# Side-chain requirements of a minibinder against a CENP-V/GFA domain-containing protein

The site on this CENP-V/GFA domain-containing protein posed a mixed chemical problem. Along one helix, aromatic rings lay beside positively charged arginines, so a binder had to cover nonpolar surface while accommodating groups that are costly to remove from water.

Target sequence: MSDFQTETTPTARKQHKCCECYGVIGPGQKYQLITGSWDGDMDTFKTCIPCVEARTWATAQPEWGGDGEHLYYFGRLDVDLADLAPEIRSQDGRRFHAYRLQALMSRRRNAGRASRAAA

Starting 70-residue binder: PRRGRRAGGPATPEEARLAAERRRYRHIRVTEDDLRTVADWLRSGDVNEDIAWFAAIFRRRLLAYMRRHQ

Backbone model:
Amino acid sequence: MSDFQTETTPTARKQHKCCECYGVIGPGQKYQLITGSWDGDMDTFKTCIPCVEARTWATAQPEWGGDGEHLYYFGRLDVDLADLAPEIRSQDGRRFHAYRLQALMSRRRNAGRASRAAA
Amino acid sequence: PRRGRRAGGPATPEEARLAAERRRYRHIRVTEDDLRTVADWLRSGDVNEDIAWFAAIFRRRLLAYMRRHQ
């Protein structure tokens, strides 16, 4: 468990890379900034708002299982959604929401890759 | 897998874009239970944004499933 974390939601002044989807956080866009200490090391994570919303949704599902120590880890959202979807056995449509979130992350990753290649 | 019909004329830009999107999402493992569930929702008329998205992206598989299970 981290000893301390701070969270803010600044507006980007330059381009950043989302730690979850690797998509572009462009100037003028709000994003989640978390700075904290893990195992004595300071670290910083920048997450686009769509991935923050997807993480919030995923961790709120009854089928969500943490590892008993942390609810989630930065950088694992795509794997976490892929693991969660087959566990949603109900016919309430939530499994398809997980599919769509995965697809949207992939779309942002591909667009970010193309943007950075052009730069 | 059985080879289907030959493609007709050249794809429009919109058709090409949709095909690329479908190829991009192949990592989503669509099951027959998924297709059945979506088909049931479409028949009931109770379609939300996630169901509509799925039906558009996986349209070919969905239509093939629905023809087999009329």

In the starting model, three binder helices gathered around target Phe96, Tyr99 and Ala103, while acidic binder residues paired with target Arg95 and Arg100. All structures and binding changes described here were computed rather than measured. Each mutant was made from, and compared with, the best design at that point, termed the parent.

## 1. I28Y, D33I and T37I

According to the prediction, I28Y, D33I and T37I together made the binder worse at holding the target. In the parent, Ile28 of helix 1 lay against target Tyr99 and Ala103, Thr37 of helix 2 met target Phe96, and Asp33 had no steady partner. The mutant could not be placed reliably and was discarded. Crowding by the larger side chains at 28 and 37 was plausible, but no single replacement could be blamed.

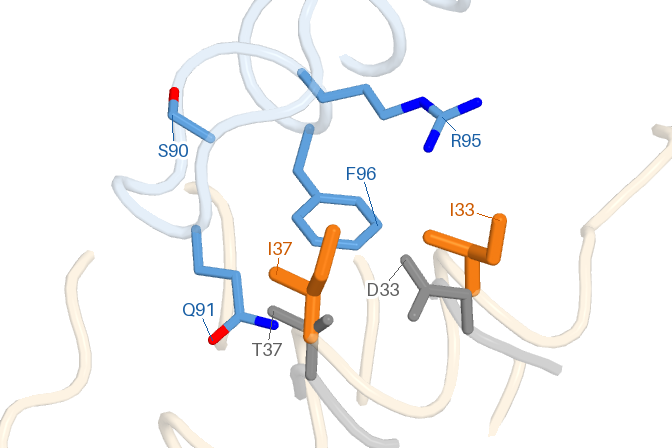
T37I and D33I near target Ser90, Gln91, Arg95 and Phe96, with old side chains in gray, new ones in orange and target residues in blue. Dashes in these pictures mark polar contacts in a single prediction; some don't hold up in repeat predictions, and the text doesn't count them.

## 2. F54Y

The predicted interaction between the target and the F54Y mutant was essentially unaffected. Both rings, projecting from binder helix 3, rested against target Phe96 and Tyr99. The added hydroxyl was apparently tolerated without contributing, and the parent was retained.

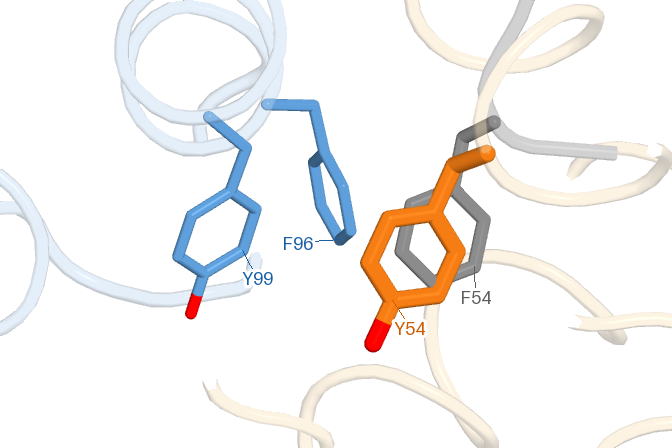
F54Y beside target Phe96 and Tyr99.

## 3. D34A

After D34A, the binder showed a loss in predicted affinity relative to the parent. Asp34, on binder helix 2, had formed a salt bridge with target Arg95 and a hydrogen bond with Tyr99 while touching both Phe96 and Tyr99. Alanine can form neither polar link, which probably explained the loss, although the mutant gave no dependable complex to inspect. Asp34 was kept.

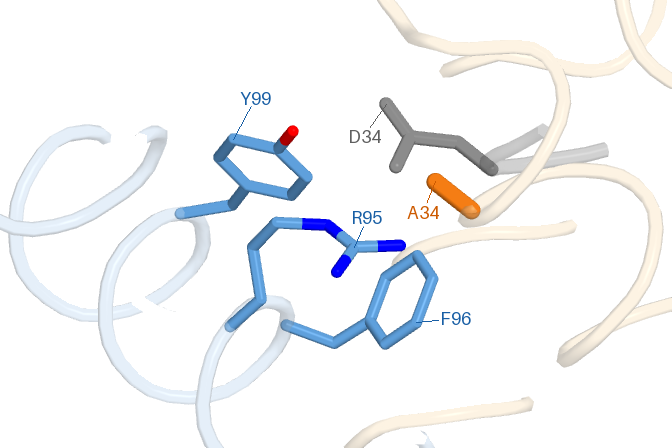
D34A laid onto the parent's pose, with target Arg95, Phe96 and Tyr99.

## 4. H27F

In comparison to the parent, the binder carrying H27F showed a large gain in predicted affinity. His27, on binder helix 1, had only grazed target Gln102 and Ser106, whereas Phe27 settled against both, and the binder shifted on the target. Polar side chains also offer carbon surface, and a phenyl ring may have covered it at a lower desolvation cost than imidazole. This mutant became the parent.

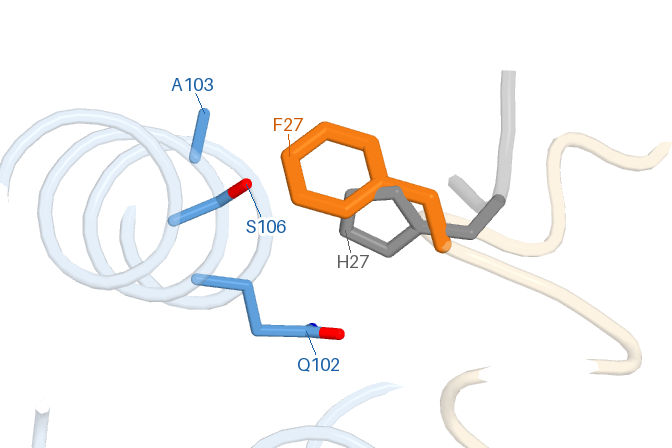
H27F with target Gln102, Ala103 and Ser106.

## 5. I28M and E49D

In the mutant with I28M and E49D, predicted recognition of the target was far poorer. Binder Ile28 had contacted target Tyr99, and Glu49 of binder helix 3 had lain along target Arg100 in a salt bridge. No reliable arrangement emerged for the mutant, which was dropped. Aspartate's shorter reach or methionine's greater flexibility could each have contributed.

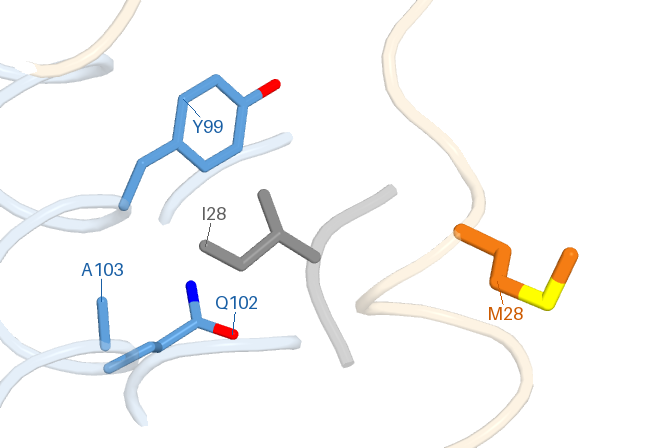
I28M laid onto the parent's pose, with target Tyr99, Gln102 and Ala103.

## 6. R6Y

The prediction indicated that R6Y weakened the binder's hold on the target. Arg6, in a binder loop, had brushed target His70, Leu71 and Tyr72, while Tyr6 found no consistent partner. Such marginal contacts did not readily explain the loss. Arg6 was retained.

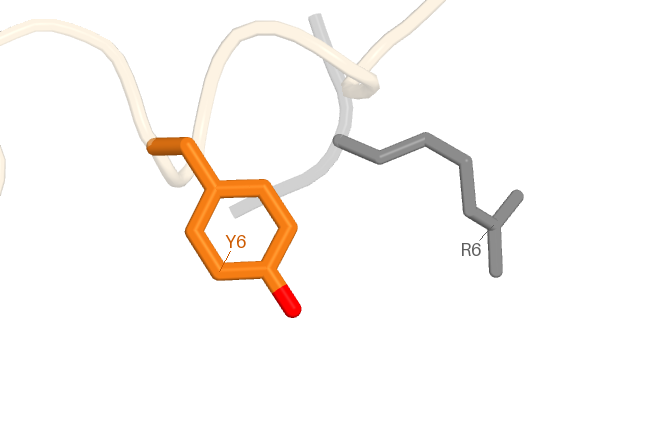
R6Y with the parent laid onto the mutant's pose and no target residue close enough to draw.

## 7. D34V and V38A

The modelled interaction with the target suffered severely in the mutant with D34V and V38A. Valine lacked the carboxylate through which binder Asp34 engaged target Arg95 and Tyr99, and alanine offered less surface than binder Val38 had presented to target Phe96. The mutant could not be positioned with confidence and was rejected. The result agreed with D34A, but the share due to V38A remained unknown.

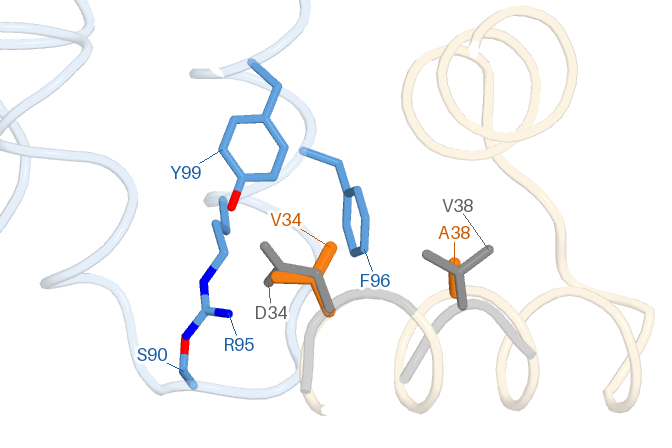
D34V and V38A near target Ser90, Arg95, Phe96 and Tyr99.

## 8. R6G and F54Q

After R6G and F54Q, the binder was expected to have much less affinity than the parent, which was retained. Binder Arg6 had made only glancing contacts, whereas Phe54 had sat against target Phe96 and Tyr99. Putting a polar amide against those rings seemed the likelier cause, although the replacements were not separated and the mutant's placement was uncertain.

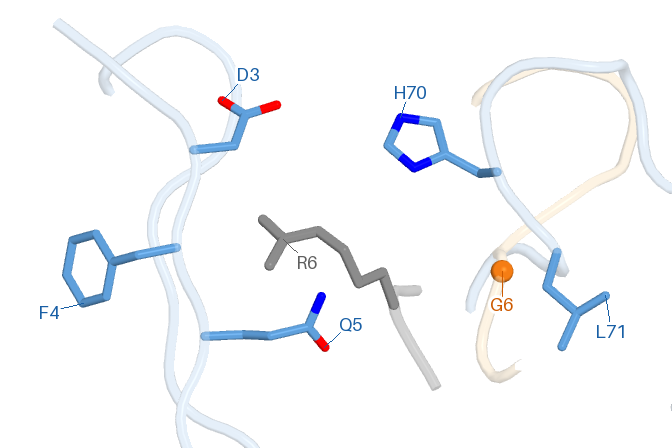
R6G laid onto the parent's pose, with target Asp3, Phe4, Gln5, His70 and Leu71.

## 9. A7R, E15D and D33E

Compared with the parent, the binder carrying A7R, E15D and D33E showed little change in computed affinity. Binder loop residue Ala7 had made backbone hydrogen bonds to target Gln5 and Trp38 and contacted Tyr72 and Phe74; in the shifted complex, Arg7 met target His70 instead. Shortening binder Glu15, on helix 1, removed a salt bridge to target Arg76, while the longer Glu33 reached target Ser90 and hydrogen-bonded to Gln91. Either gains offset losses or these outlying contacts mattered little. None of the replacements was kept.

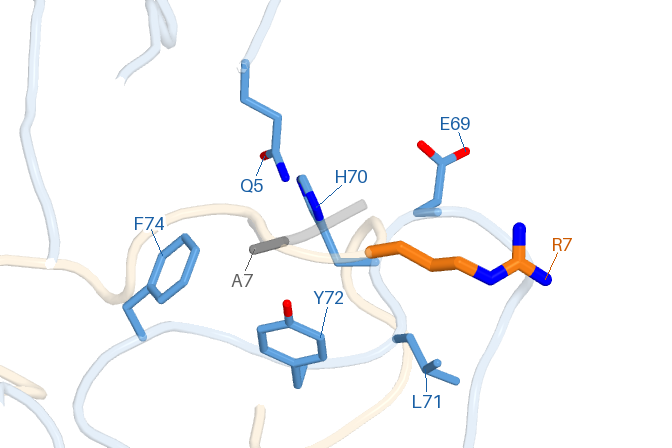
A7R with target Gln5, Glu69, His70, Leu71, Tyr72 and Phe74.

## 10. A20E, I28L and Y65W

With A20E, I28L and Y65W, predicted recognition of the target was better. Binder Leu28 kept isoleucine's contact with target Tyr99 and added Gln102; the binder also shifted, and its loop residue Val30 joined in against Tyr99. Binder positions 20 and 65 had no steady target contact before or after. Leucine's different branching may therefore have improved the fit, although its effect was not isolated. All three replacements were carried forward.

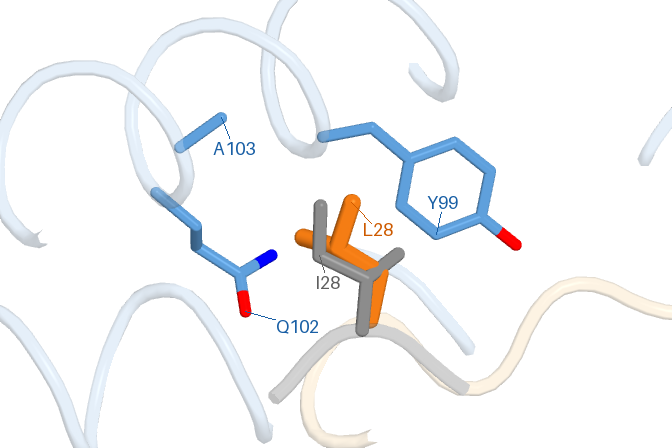
I28L beside target Tyr99, Gln102 and Ala103.

## 11. D50H

According to the prediction, D50H made the binder far worse at holding the target. Asp50, on binder helix 3, had nestled against target Phe96 and His97, hydrogen-bonding to His97 and forming a salt bridge with Arg100. The bulkier, mostly neutral histidine presumably could not reproduce this network. No trustworthy complex was obtained, and Asp50 stayed.

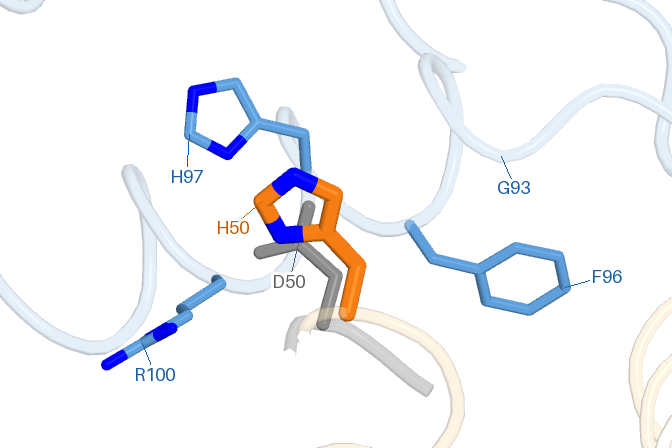
D50H with target Gly93, Phe96, His97 and Arg100.

## 12. R60Y

The computed interaction with the target benefited from R60Y. Neither arginine nor tyrosine at this position of binder helix 3 touched the target consistently, so contacts did not explain the gain. An indirect effect on the binder's fold or charge was possible. The mutant became the parent.

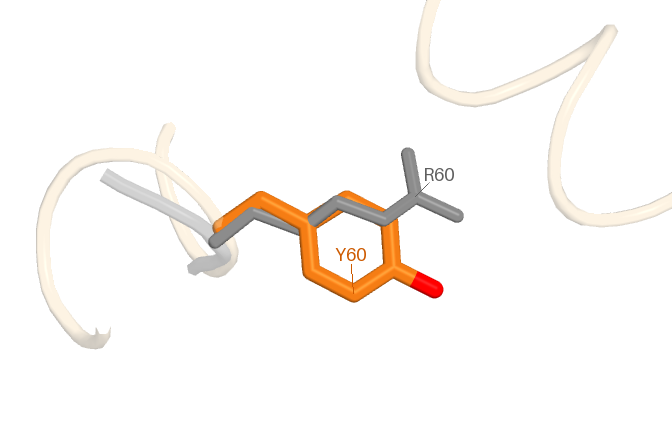
R60Y, with no target residue close enough to draw.

## 13. R26G and D40E

After R26G and D40E, the binder gained predicted affinity over the parent, and both replacements were kept. Neither position, on binder helices 1 and 2 respectively, engaged the target steadily before or after. As with R60Y, an arginine was removed, which might have suited a positively charged site, but the contacts offered no explanation.

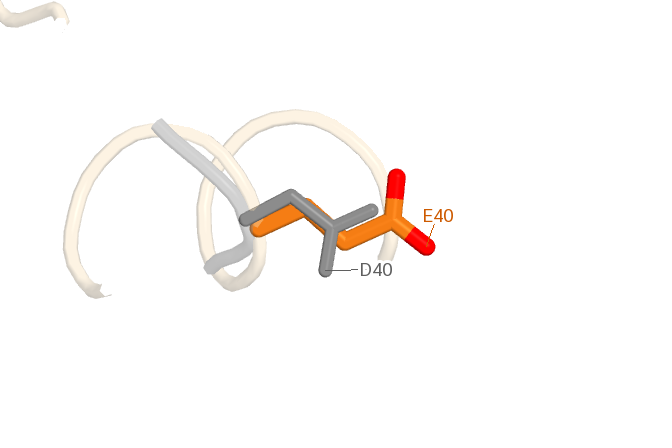
D40E, with no target residue near enough to be shown.

## 14. D33A and F54L

Relative to the parent, the binder carrying D33A and F54L showed a large loss of predicted affinity and was set aside. Binder position 33 still skimmed target Ser90, and Leu54 still met target Phe96 and Tyr99. However, binder Thr37, Trp41 and Trp53 lost their contacts with target Ser90, Gln91 and Tyr99, respectively. A ring at 54 may have supported the surrounding packing, consistent with the tyrosine and glutamine mutants, although loss of the charge at 33 could also have mattered.

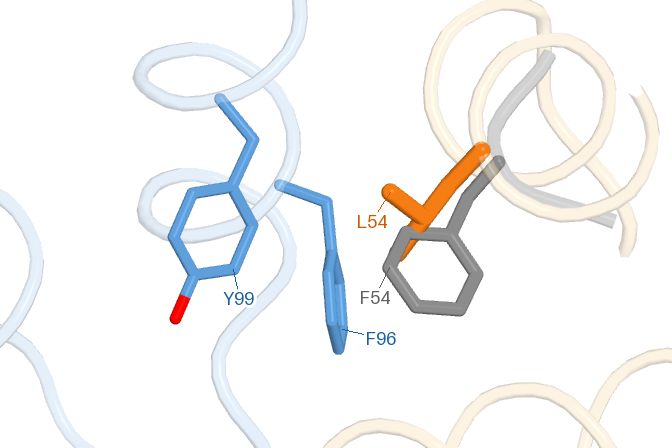
F54L beside target Phe96 and Tyr99.

## 15. T31R and E49H

In the mutant with T31R and E49H, modelled recognition of the target was poorer. Binder loop residue Thr31 had lightly touched target Arg95 and Tyr99, whereas Arg31 brought a like charge close to Arg95. Binder His49 stayed against target Arg100 but lacked glutamate's salt bridge. Elsewhere, binder Asp33 gained a hydrogen bond to target Ser90, and Asp34 lost its packing against target Arg95. Both replacements plausibly worsened the charge match, and neither was kept.

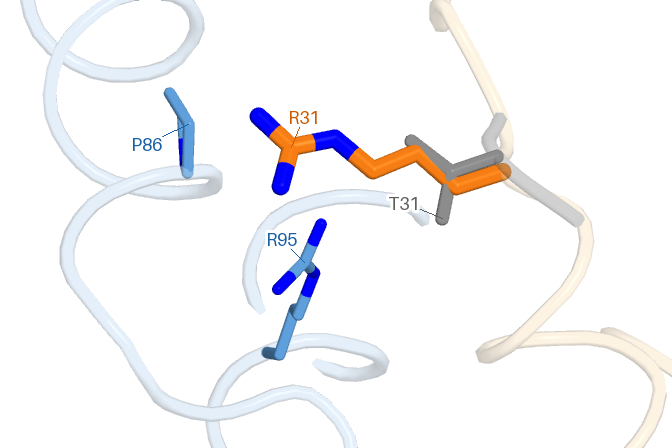
T31R near target Pro86 and Arg95.

## 16. F27R and D34E

The prediction indicated that F27R and D34E greatly weakened the binder's hold on the target. Binder Glu34 preserved aspartate's contacts, but Arg27 lost those of phenylalanine with target Gln102 and Ser106. The binder shifted, separating its Val30 from target Tyr99 and its Thr37 from target Ser90. New backbone hydrogen bonds, from binder Arg6 to target Leu71 and from binder Ala7 to target Gln5 and Trp38, evidently did not compensate. F27R was the likelier cause, though it was not tested alone. The parent was retained.

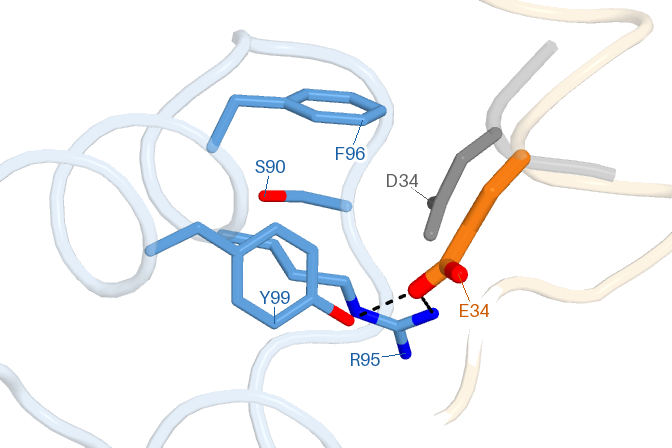
D34E with target Ser90, Arg95, Phe96 and Tyr99.

## The best design and what the predictions favored

The best design was mutant 13, which carried A20E, R26G, H27F, I28L, D40E, R60Y and Y65W. Its interface was modelled with confidence, and its predicted binding was far better than that of the starting design.

Final sequence: PRRGRRAGGPATPEEARLAEERRRYGFLRVTEDDLRTVAEWLRSGDVNEDIAWFAAIFRYRLLAWMRRHQ

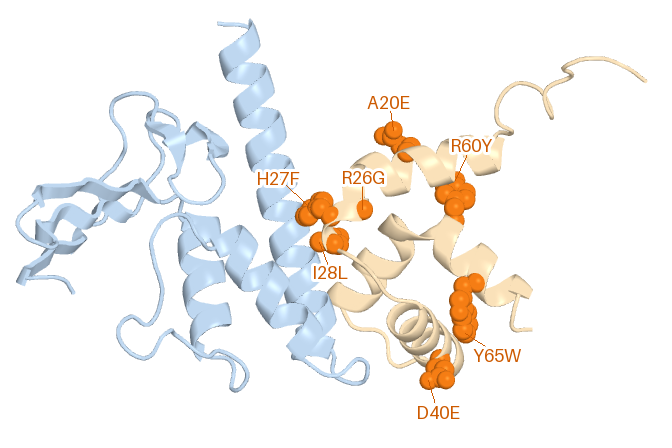
The whole final complex, with the target in pale blue, the binder in pale orange and side chains that differ from the start as orange spheres.

The predictions favored a largely nonpolar cradle around the target's two rings. Binder Thr37, Val38, Trp41 and Ile51 covered target Phe96, binder Leu28, Val30 and Trp53 covered target Tyr99, and an aromatic residue at 54, either phenylalanine or tyrosine, spanned both. Phenylalanine at binder position 27 extended this surface over target Gln102 and Ser106 and gave the clearest single gain.

They also favored carboxylates facing the target's arginines: binder Asp34 for target Arg95 and Tyr99, and binder Glu49 and Asp50 for target Arg100, with Asp50 also reaching His97. The clearest interface changes to avoid were removal of the acid at 34 or 50. Combined replacements argued, less directly, against losing the ring at 27 or 54, shortening or neutralizing Glu49, and placing a positive charge beside target Arg95.